Editing a minibinder against mannose-6-phosphate isomerase

The starting design is a 64-residue minibinder: MKKRAPLPNEAGEEVFLVIADDDELFVETKDGGITAFFDNNDPRVQEDLKKLPKENLELLGVEQ

It sits against strands of its target, Streptococcus mutans serotype c mannose-6-phosphate isomerase: MAEPLFLQSQMHKKIWGGNRLRKEFGYDIPSETTGEYWAISAHPNGVSVVKNGVYKGVPLDELYAEHRELFGNSKSSVFPLLTKILDANDWLSVQVHPDNAYALEHEGELGKTECWYVISADEGAEIIYGHEAKSKEELRQMIAAGDWDHLLTKIPVKAGDFFYVPSGTMHAIGKGIMILETQQSSDTTYRVYDFDRKDDQGRKRALHIEQSIDVLTIGKPANATPAWLSLQGLETTVLVSSPFFTVYKWQISGSVKMQQTAPYLLVSVLAGQGRITVGLEQYALRKGDHLILPNTIKSWQFDGDLEIIASHSNEC

Modelled complex:
């Protein structure tokens, strides 16, 4: 049976979260400080569940383990990708993620290379993307001194911007930003600085300074260089192609026929409405829908006015 | 044989527009991914292709 896998997803409260997941996407948020929507996830901390078709009610991690043919018989022991929508109502912590080698040795899971598509940004909103230290020694000294103004590289952002964030990159998302994050399926974070924030009981979140210094890279992050094409109702952009994933932006206007080339494809509808047709079957697509096109779907047609972020793993 | 040209970008990732022997036109990424299919004989596709840089049109064999 060739059918798209529409997902029902988990959300997580965060001290920096807001309510724009409800306001912008209509999700039923668990609190007014909901920071994360784990759109397509097989990670045990927030697994997605198929909400349609013959696999309705099946968790994605179970589907991947028991129906590997839907994923092109991928040899990866775990479902390798995780997509999220983040609603930053305050700064996220300044943080870094390890590569696979460090994460497997120290944390028992994958490393976390990621990327961000900016869904929306308030005027003046910024991210932290990289740092100014020229050596590990200088990095340690600047952290110990609390010299954040000289250490942290701040970049203004706007809707439609894209950032590739390889493991080892110091980063944070600032207030007023909503992003779609595509990442390796890992929940490991090393906090460098959390703005001295305290919870309701007067306690600060843990910092991981030594782990952070171990994994932080020196030098400017390598930027993604998008490539784009506009043809016949499709504006397609390859936002990044990396060792772990390729990420596309698709702007659909009218009818666009497409073909499956990856073993499977992750699809997030960020704006508009329309439908996807697979064989004789049509499925509605709305802003806030997240789905997988499994290996059993060879071709499909989009119809409507849609903004889509799509991705696939580059790991066998 | 296939004709291909890189898509416009500032540098970095190699992404190609490909015209196959059967006049099927598609986008191919560095990792071998293929997306979106068009008919190279469609006059509307040809009109959109004219927006590409002249060097790319020459590589693809597209008339101005």
């Amino acid at each position: 049976m060739a059918e798209p896998l529409f997902l029902q997803s988990q959300m997580h409260k965060k001290i920096w979260g807001g309510n724009r997941l409800r306001k912008e996407f209509g999700y039923d948020i668990p609190s007014e400080t909901t920071g994360e929507y784990w759109a397509i996830s097989a990670h045990p901390n927030g697994v997605s569940v198929v909400k349609n078709g013959v696999y309705k009610g099946v968790p994605l991690d179970e589907l991947y383990a028991e129906h590997r043919e839907l994923f092109g018989n991928s040899k990866s022991s775990v479902f390798p990708l995780l997509t999220k929508i983040l609603d930053a109502n305050d700064w996220l912590s300044v943080q870094v993620h390890p590569d696979n080698a460090y994460a497997l040795e120290h944390e028992g899971e994958l490393g976390k290379t990621e990327c961000w598509y900016v869904i929306s940004a308030d005027e003046g909103a910024e991210i932290i993307y990289g740092h100014e230290a020229k050596s590990k020694e200088e990095l340690r000294q600047m952290i110990a001194a609390g010299d954040w103004d000289h250490l942290l590289t701040k970049i203004p952002v706007k809707a439609g911007d894209f950032f590739y964030v390889p493991s080892g990159t110091m980063h944070a998302i600032g207030k007023g930003i909503m992003i779609l994050e595509t990442q390796q399926s890992s929940d490991t974070t090393y906090r460098v600085y959390d703005f001295d924030r305290k919870d309701d009981q007067g306690r600060k979140r843990a910092l991981h300074i030594e782990q952070s210094i171990d994994v932080l890279t020196i030098g400017k992050p390598a930027n993604a260089t998008p490539a784009w094409l506009s043809l016949q109702g499709l504006e397609t952009t390859v936002l990044v192609s990396s060792p772990f994933f390729t990420v596309y932006k698709w702007q659909i206007s009218g009818s666009v026929k497409m073909q499956q080339t990856a073993p499977y494809l992750l699809v997030s509808v960020l704006a508009g409405q329309g439908r996807i047709t697979v064989g004789l079957e049509q499925y509605a697509l709305r802003k806030g829908d997240h789905l997988i096109l499994p290996n059993t779907i060879k071709s499909w047609q989009f119809d409507g006015d849609l903004e889509i972020i799509a991705s696939h793993s580059n790991e066998c | 044989m296939k004709k291909r040209a890189p898509l416009p970008n500032e540098a970095g990732e190699e992404v190609f527009l490909v015209i196959a022997d059967d006049d099927e036109l598609f986008v191919e990424t560095k990792d071998g991914g293929i997306t979106a299919f068009f008919d190279n004989n469609d006059p509307r596709v040809q009109e959109d292709l004219k927006k590409l840089p002249k060097e790319n049109l020459e590589l693809l064999g597209v008339e101005q």

The binder's fourth strand pairs with a target strand, F37 hydrogen bonding backbone to backbone with target K257. Binder F38, D48 and L49 gather around target L231, L7 rests on target L229, and D31 hydrogen bonds to target T246 and N314. Every structure and binding effect here is computed, not measured.

1. Problem: What happens with D31->S in a binder loop and D48->Q in its helix? Solution: The pair is predicted to destabilize the complex and is dropped. The original aspartates supply hydrogen bonds, D31 to target T246 and N314, and D48 to target Q232. The variant cannot be placed reliably, so the fate of those bonds is unknown.

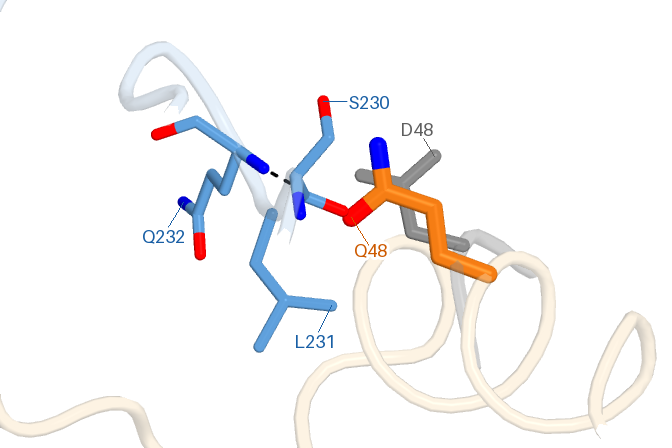
D48->Q is shown with the old side chain gray, the new one orange, and target S230, L231 and Q232 blue. Throughout, dashed lines are the polar contacts of just the one model drawn; some don't hold up in repeat predictions, and the text doesn't count them.

2. Problem: How does D31->S fare alongside D48->E? Solution: Destabilization is again predicted, and the starting design stays. Glutamate keeps the negative charge beside target L231 and Q232 but is longer. With no dependable model of the complex, its contacts cannot be read.

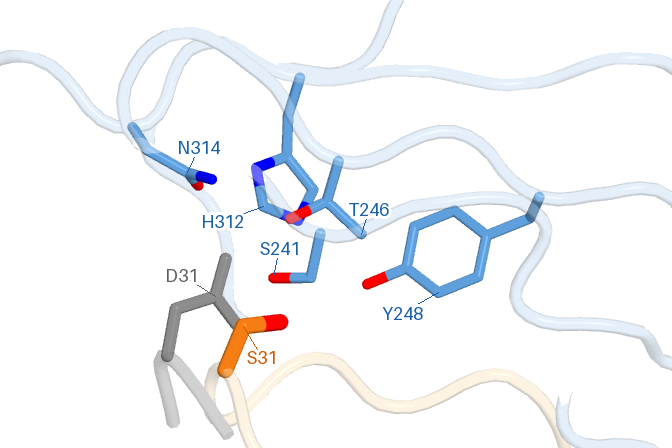
D31->S is shown near target T246, Y248 and N314.

3. Problem: What does D31->S do alone? Solution: Predicted stability is about the same, and the edit is not kept. Serine gives up the hydrogen bonds to target T246 and N314 and only grazes that patch. Those bonds appear dispensable, which points to the position 48 edits as the likely trouble in steps 1 and 2.

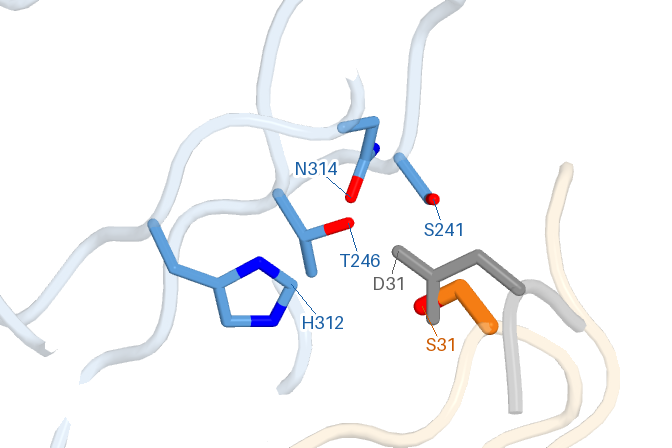
D31->S is shown with target S241, T246, H312 and N314.

4. Problem: What follows from N9->Y in a loop and Q46->R in the helix? Solution: Together they are predicted to stabilize the complex, and this variant becomes the working design. Where asparagine touches target A227, the broader tyrosine ring also covers P226, and binder F37 gains packing against target K257. Position 46 has no lasting target contact before or after. Neither edit can be credited alone.

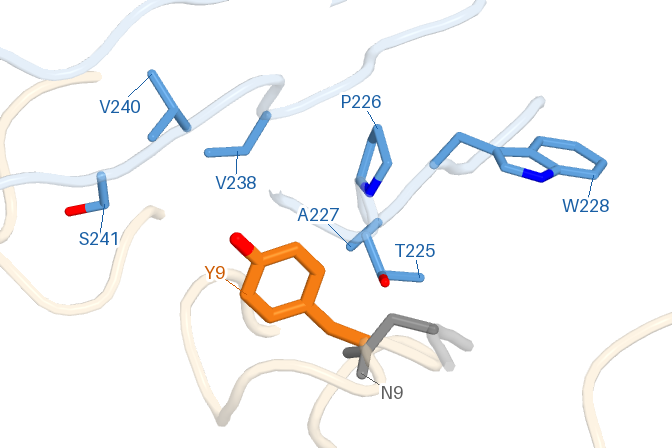
N9->Y is shown beside target T225, P226 and A227.

5. Problem: What is the effect of two loop edits, D31->S and G33->K? Solution: The prediction is strong destabilization, so both are discarded. In the working design, D31 only brushes target T246, while G33 makes backbone hydrogen bonds with target T261 and A262. The variant has no trustworthy placement, so contacts cannot explain the loss.

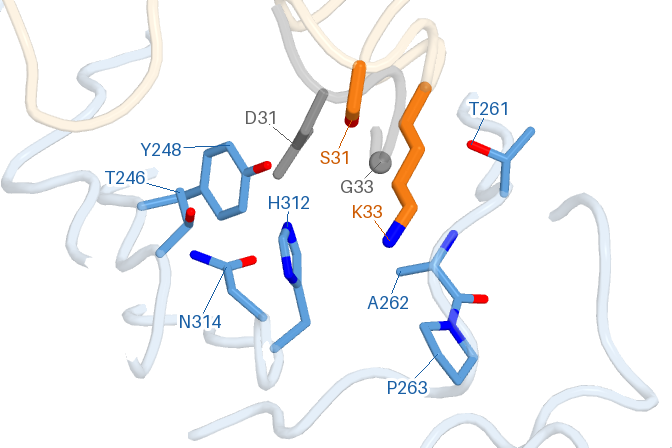
G33->K and D31->S are laid onto the earlier design's pose, near target T246, T261 and A262.

6. Problem: What if Y9->N restores the loop's asparagine while L17->E changes the second strand? Solution: This step is predicted to stabilize the complex greatly, and both edits carry forward. N9 gives up target P226 but lies against T225 and A227, and its amide hydrogen bonds to the T225 backbone. L17 skims target L229 and L231, whereas E17 has no persistent contact. Binder A11 now meets target T225 and F16 meets target A227 and W228, although A36 leaves target M258. The binder may be settling differently, but the edits' shares cannot be separated.

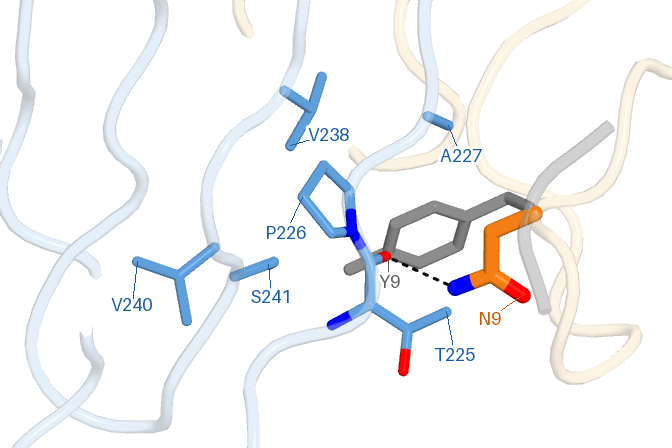
Y9->N is shown beside target T225, P226 and A227.

7. Problem: How does the helix respond to R44->T? Solution: The edit is predicted to destabilize the complex, so R44 stays. Both residues touch target Q232, leaving the cause unclear. Threonine's branched side chain generally suits helices less well, which may contribute.

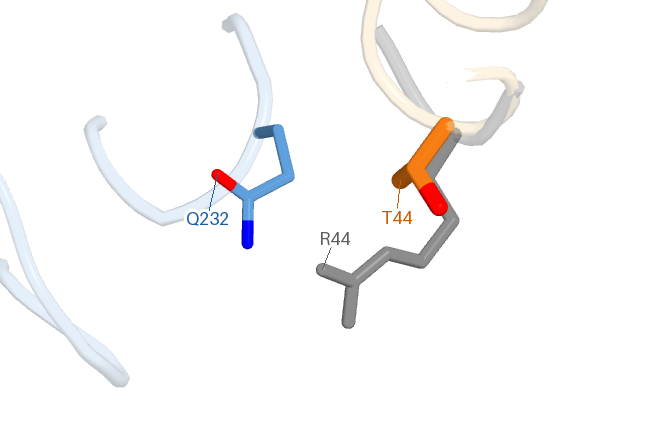
R44->T is shown next to target Q232.

8. Problem: What comes of F38->L in the fourth strand? Solution: A large destabilization is predicted, and F38 is retained. Phenylalanine spans target L231 and L234, while leucine reaches only L231. Binder N9 and A11 also lose their hold on target T225. The larger ring probably fills this hydrophobic patch and helps seat the rest of the binder.

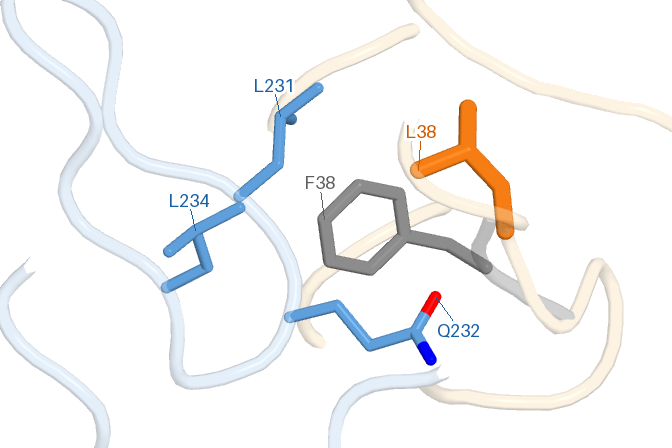
F38->L is shown with target L231, Q232 and L234.

9. Problem: What about L7->A in the first strand with L52->H in a loop? Solution: These edits are predicted to destabilize the complex and are set aside. A7 still touches target L229. H52 presses on L229 more than leucine does and hydrogen bonds to the target S230 backbone, while binder A36 regains target M258. Lost hydrophobic bulk may outweigh these added contacts, though neither edit is tested alone.

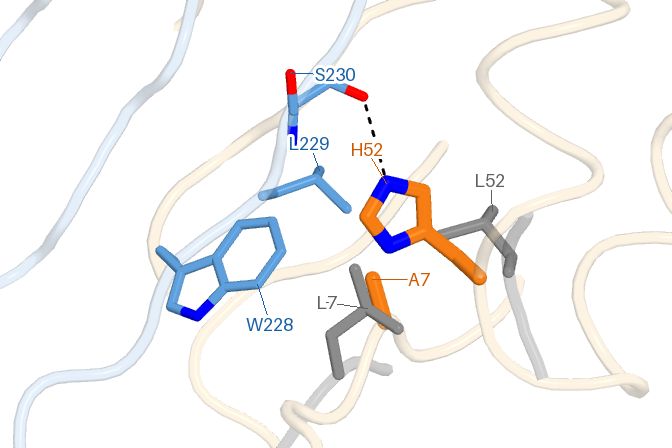
L52->H and L7->A are shown around target W228, L229 and S230.

10. Problem: What does P8->A do in the first strand? Solution: Alanine is predicted to stabilize the complex and joins the working design. Neither residue keeps contact with the target, so the interface offers no explanation. Proline restricts the backbone and lacks an amide hydrogen, so alanine may suit the strand better.

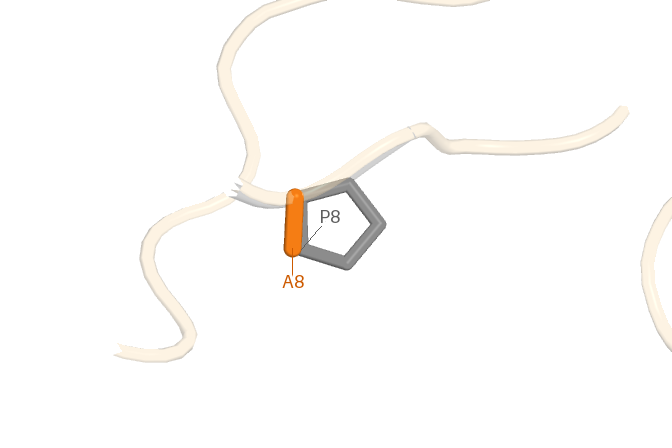
P8->A is shown, with no target residue close enough to draw.

11. Problem: How do N40->R in a loop and D48->E in the helix fare? Solution: They are predicted to destabilize the complex sharply, and neither is kept. Position 40 makes no regular target contact either way. E48 keeps the packing against target L231 and the hydrogen bond to the Q232 backbone, and adds packing against Q232. The contacts do not explain the loss, though it echoes the earlier pairs that lengthen D48.

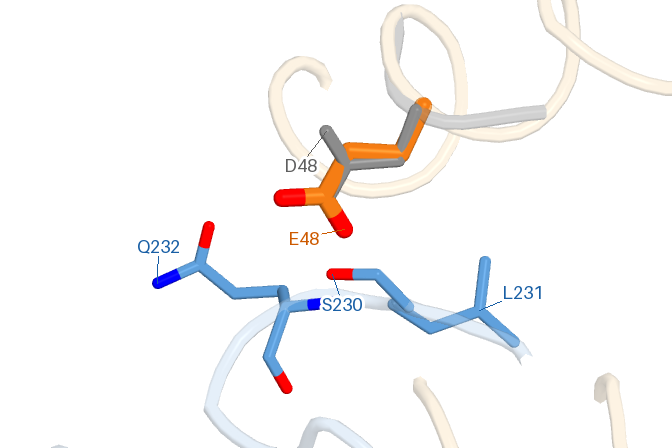
D48->E is shown with target S230, L231 and Q232.

12. Problem: What does the loop edit G33->K do alone? Solution: Predicted stability hardly moves, and G33 stays. Lysine keeps the backbone bond with target T261 and trades the one with A262 for packing against A262 and H312. Binder A36 regains target M258, while D31 loses its bond to target T246. Both edits of step 5 are thus tolerated singly, so that result may reflect their combination or the different working design.

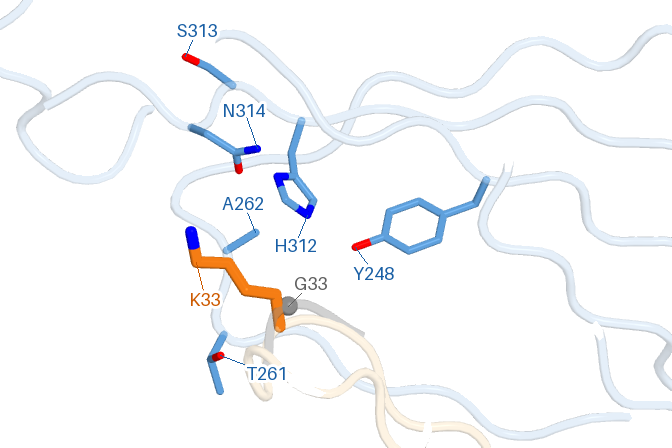
G33->K is shown near target T261, A262 and H312.

13. Problem: What results from R44->K in the helix and L52->E in a loop? Solution: Marked destabilization is predicted, and the working design stands. Lysine touches target Q232 as arginine does, while glutamate lies against target L229, which leucine only grazes. A charge beside that hydrophobic side chain may be costly, but so may losing arginine.

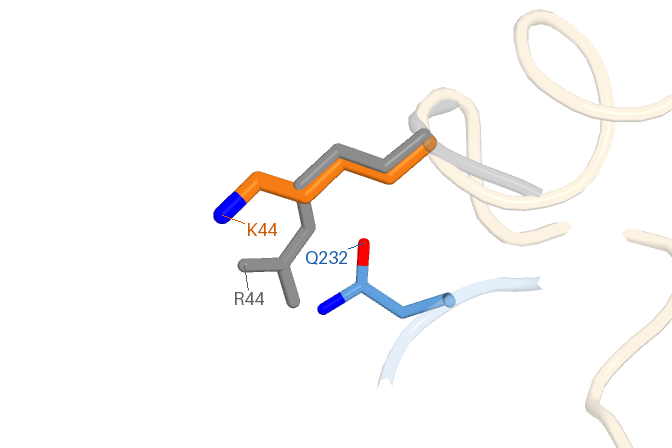
R44->K is shown next to target Q232.

14. Problem: What is the effect of D31->L in its loop? Solution: Predicted stability is essentially unchanged, and D31 remains. Leucine cannot hydrogen bond to target T246 and only brushes S241. A backbone bond to target T261 is lost at binder G32 and gained at G33, and I34 picks up target W300. As with serine, the side chain here seems to matter little.

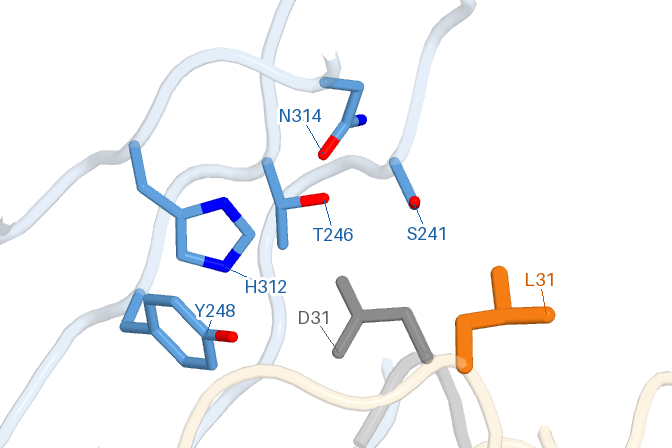
D31->L is shown with target S241, T246 and N314.

The best design overall carries P8->A, L17->E and Q46->R, and is predicted to form a far more stable complex than the start: MKKRAPLANEAGEEVFEVIADDDELFVETKDGGITAFFDNNDPRVREDLKKLPKENLELLGVEQ

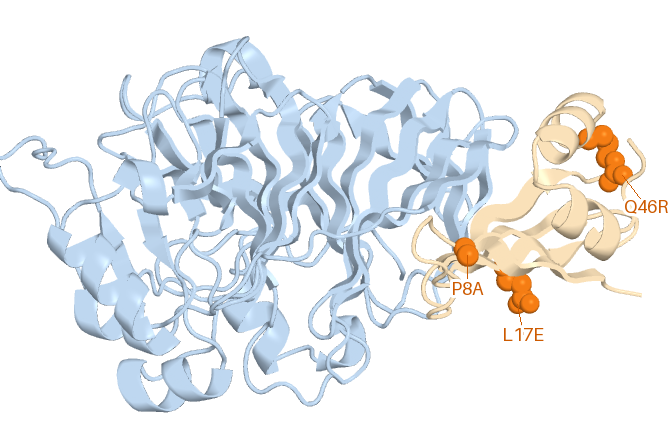
The final complex is shown with the target pale blue, the binder pale orange, and side chains that differ from the start as orange spheres.

The predictions favor a binder whose backbone at G33, T35 and F37 pairs with the target stretch from K257 to A262, with hydrophobic side chains covering the neighboring strands. The clearest preference is for aromatic F38 against target L231 and L234. Binder L7 and V27 cover target L229, V15 and F16 cover target A227 and V238, and I34 lies against target Y248 and W250. Among polar residues, the favored design has N9 at target T225, and R44 and the short D48 at target Q232.

Avoid leucine at binder position 38 and threonine at 44. Paired edits also caution, less directly, against lengthening D48, shrinking L7 or making L52 polar. Positions 31 and 33 tolerate the single edits tried. None of the retained edits touches the target steadily, so the predictions also favor attention to residues that may shape the binder behind its interface.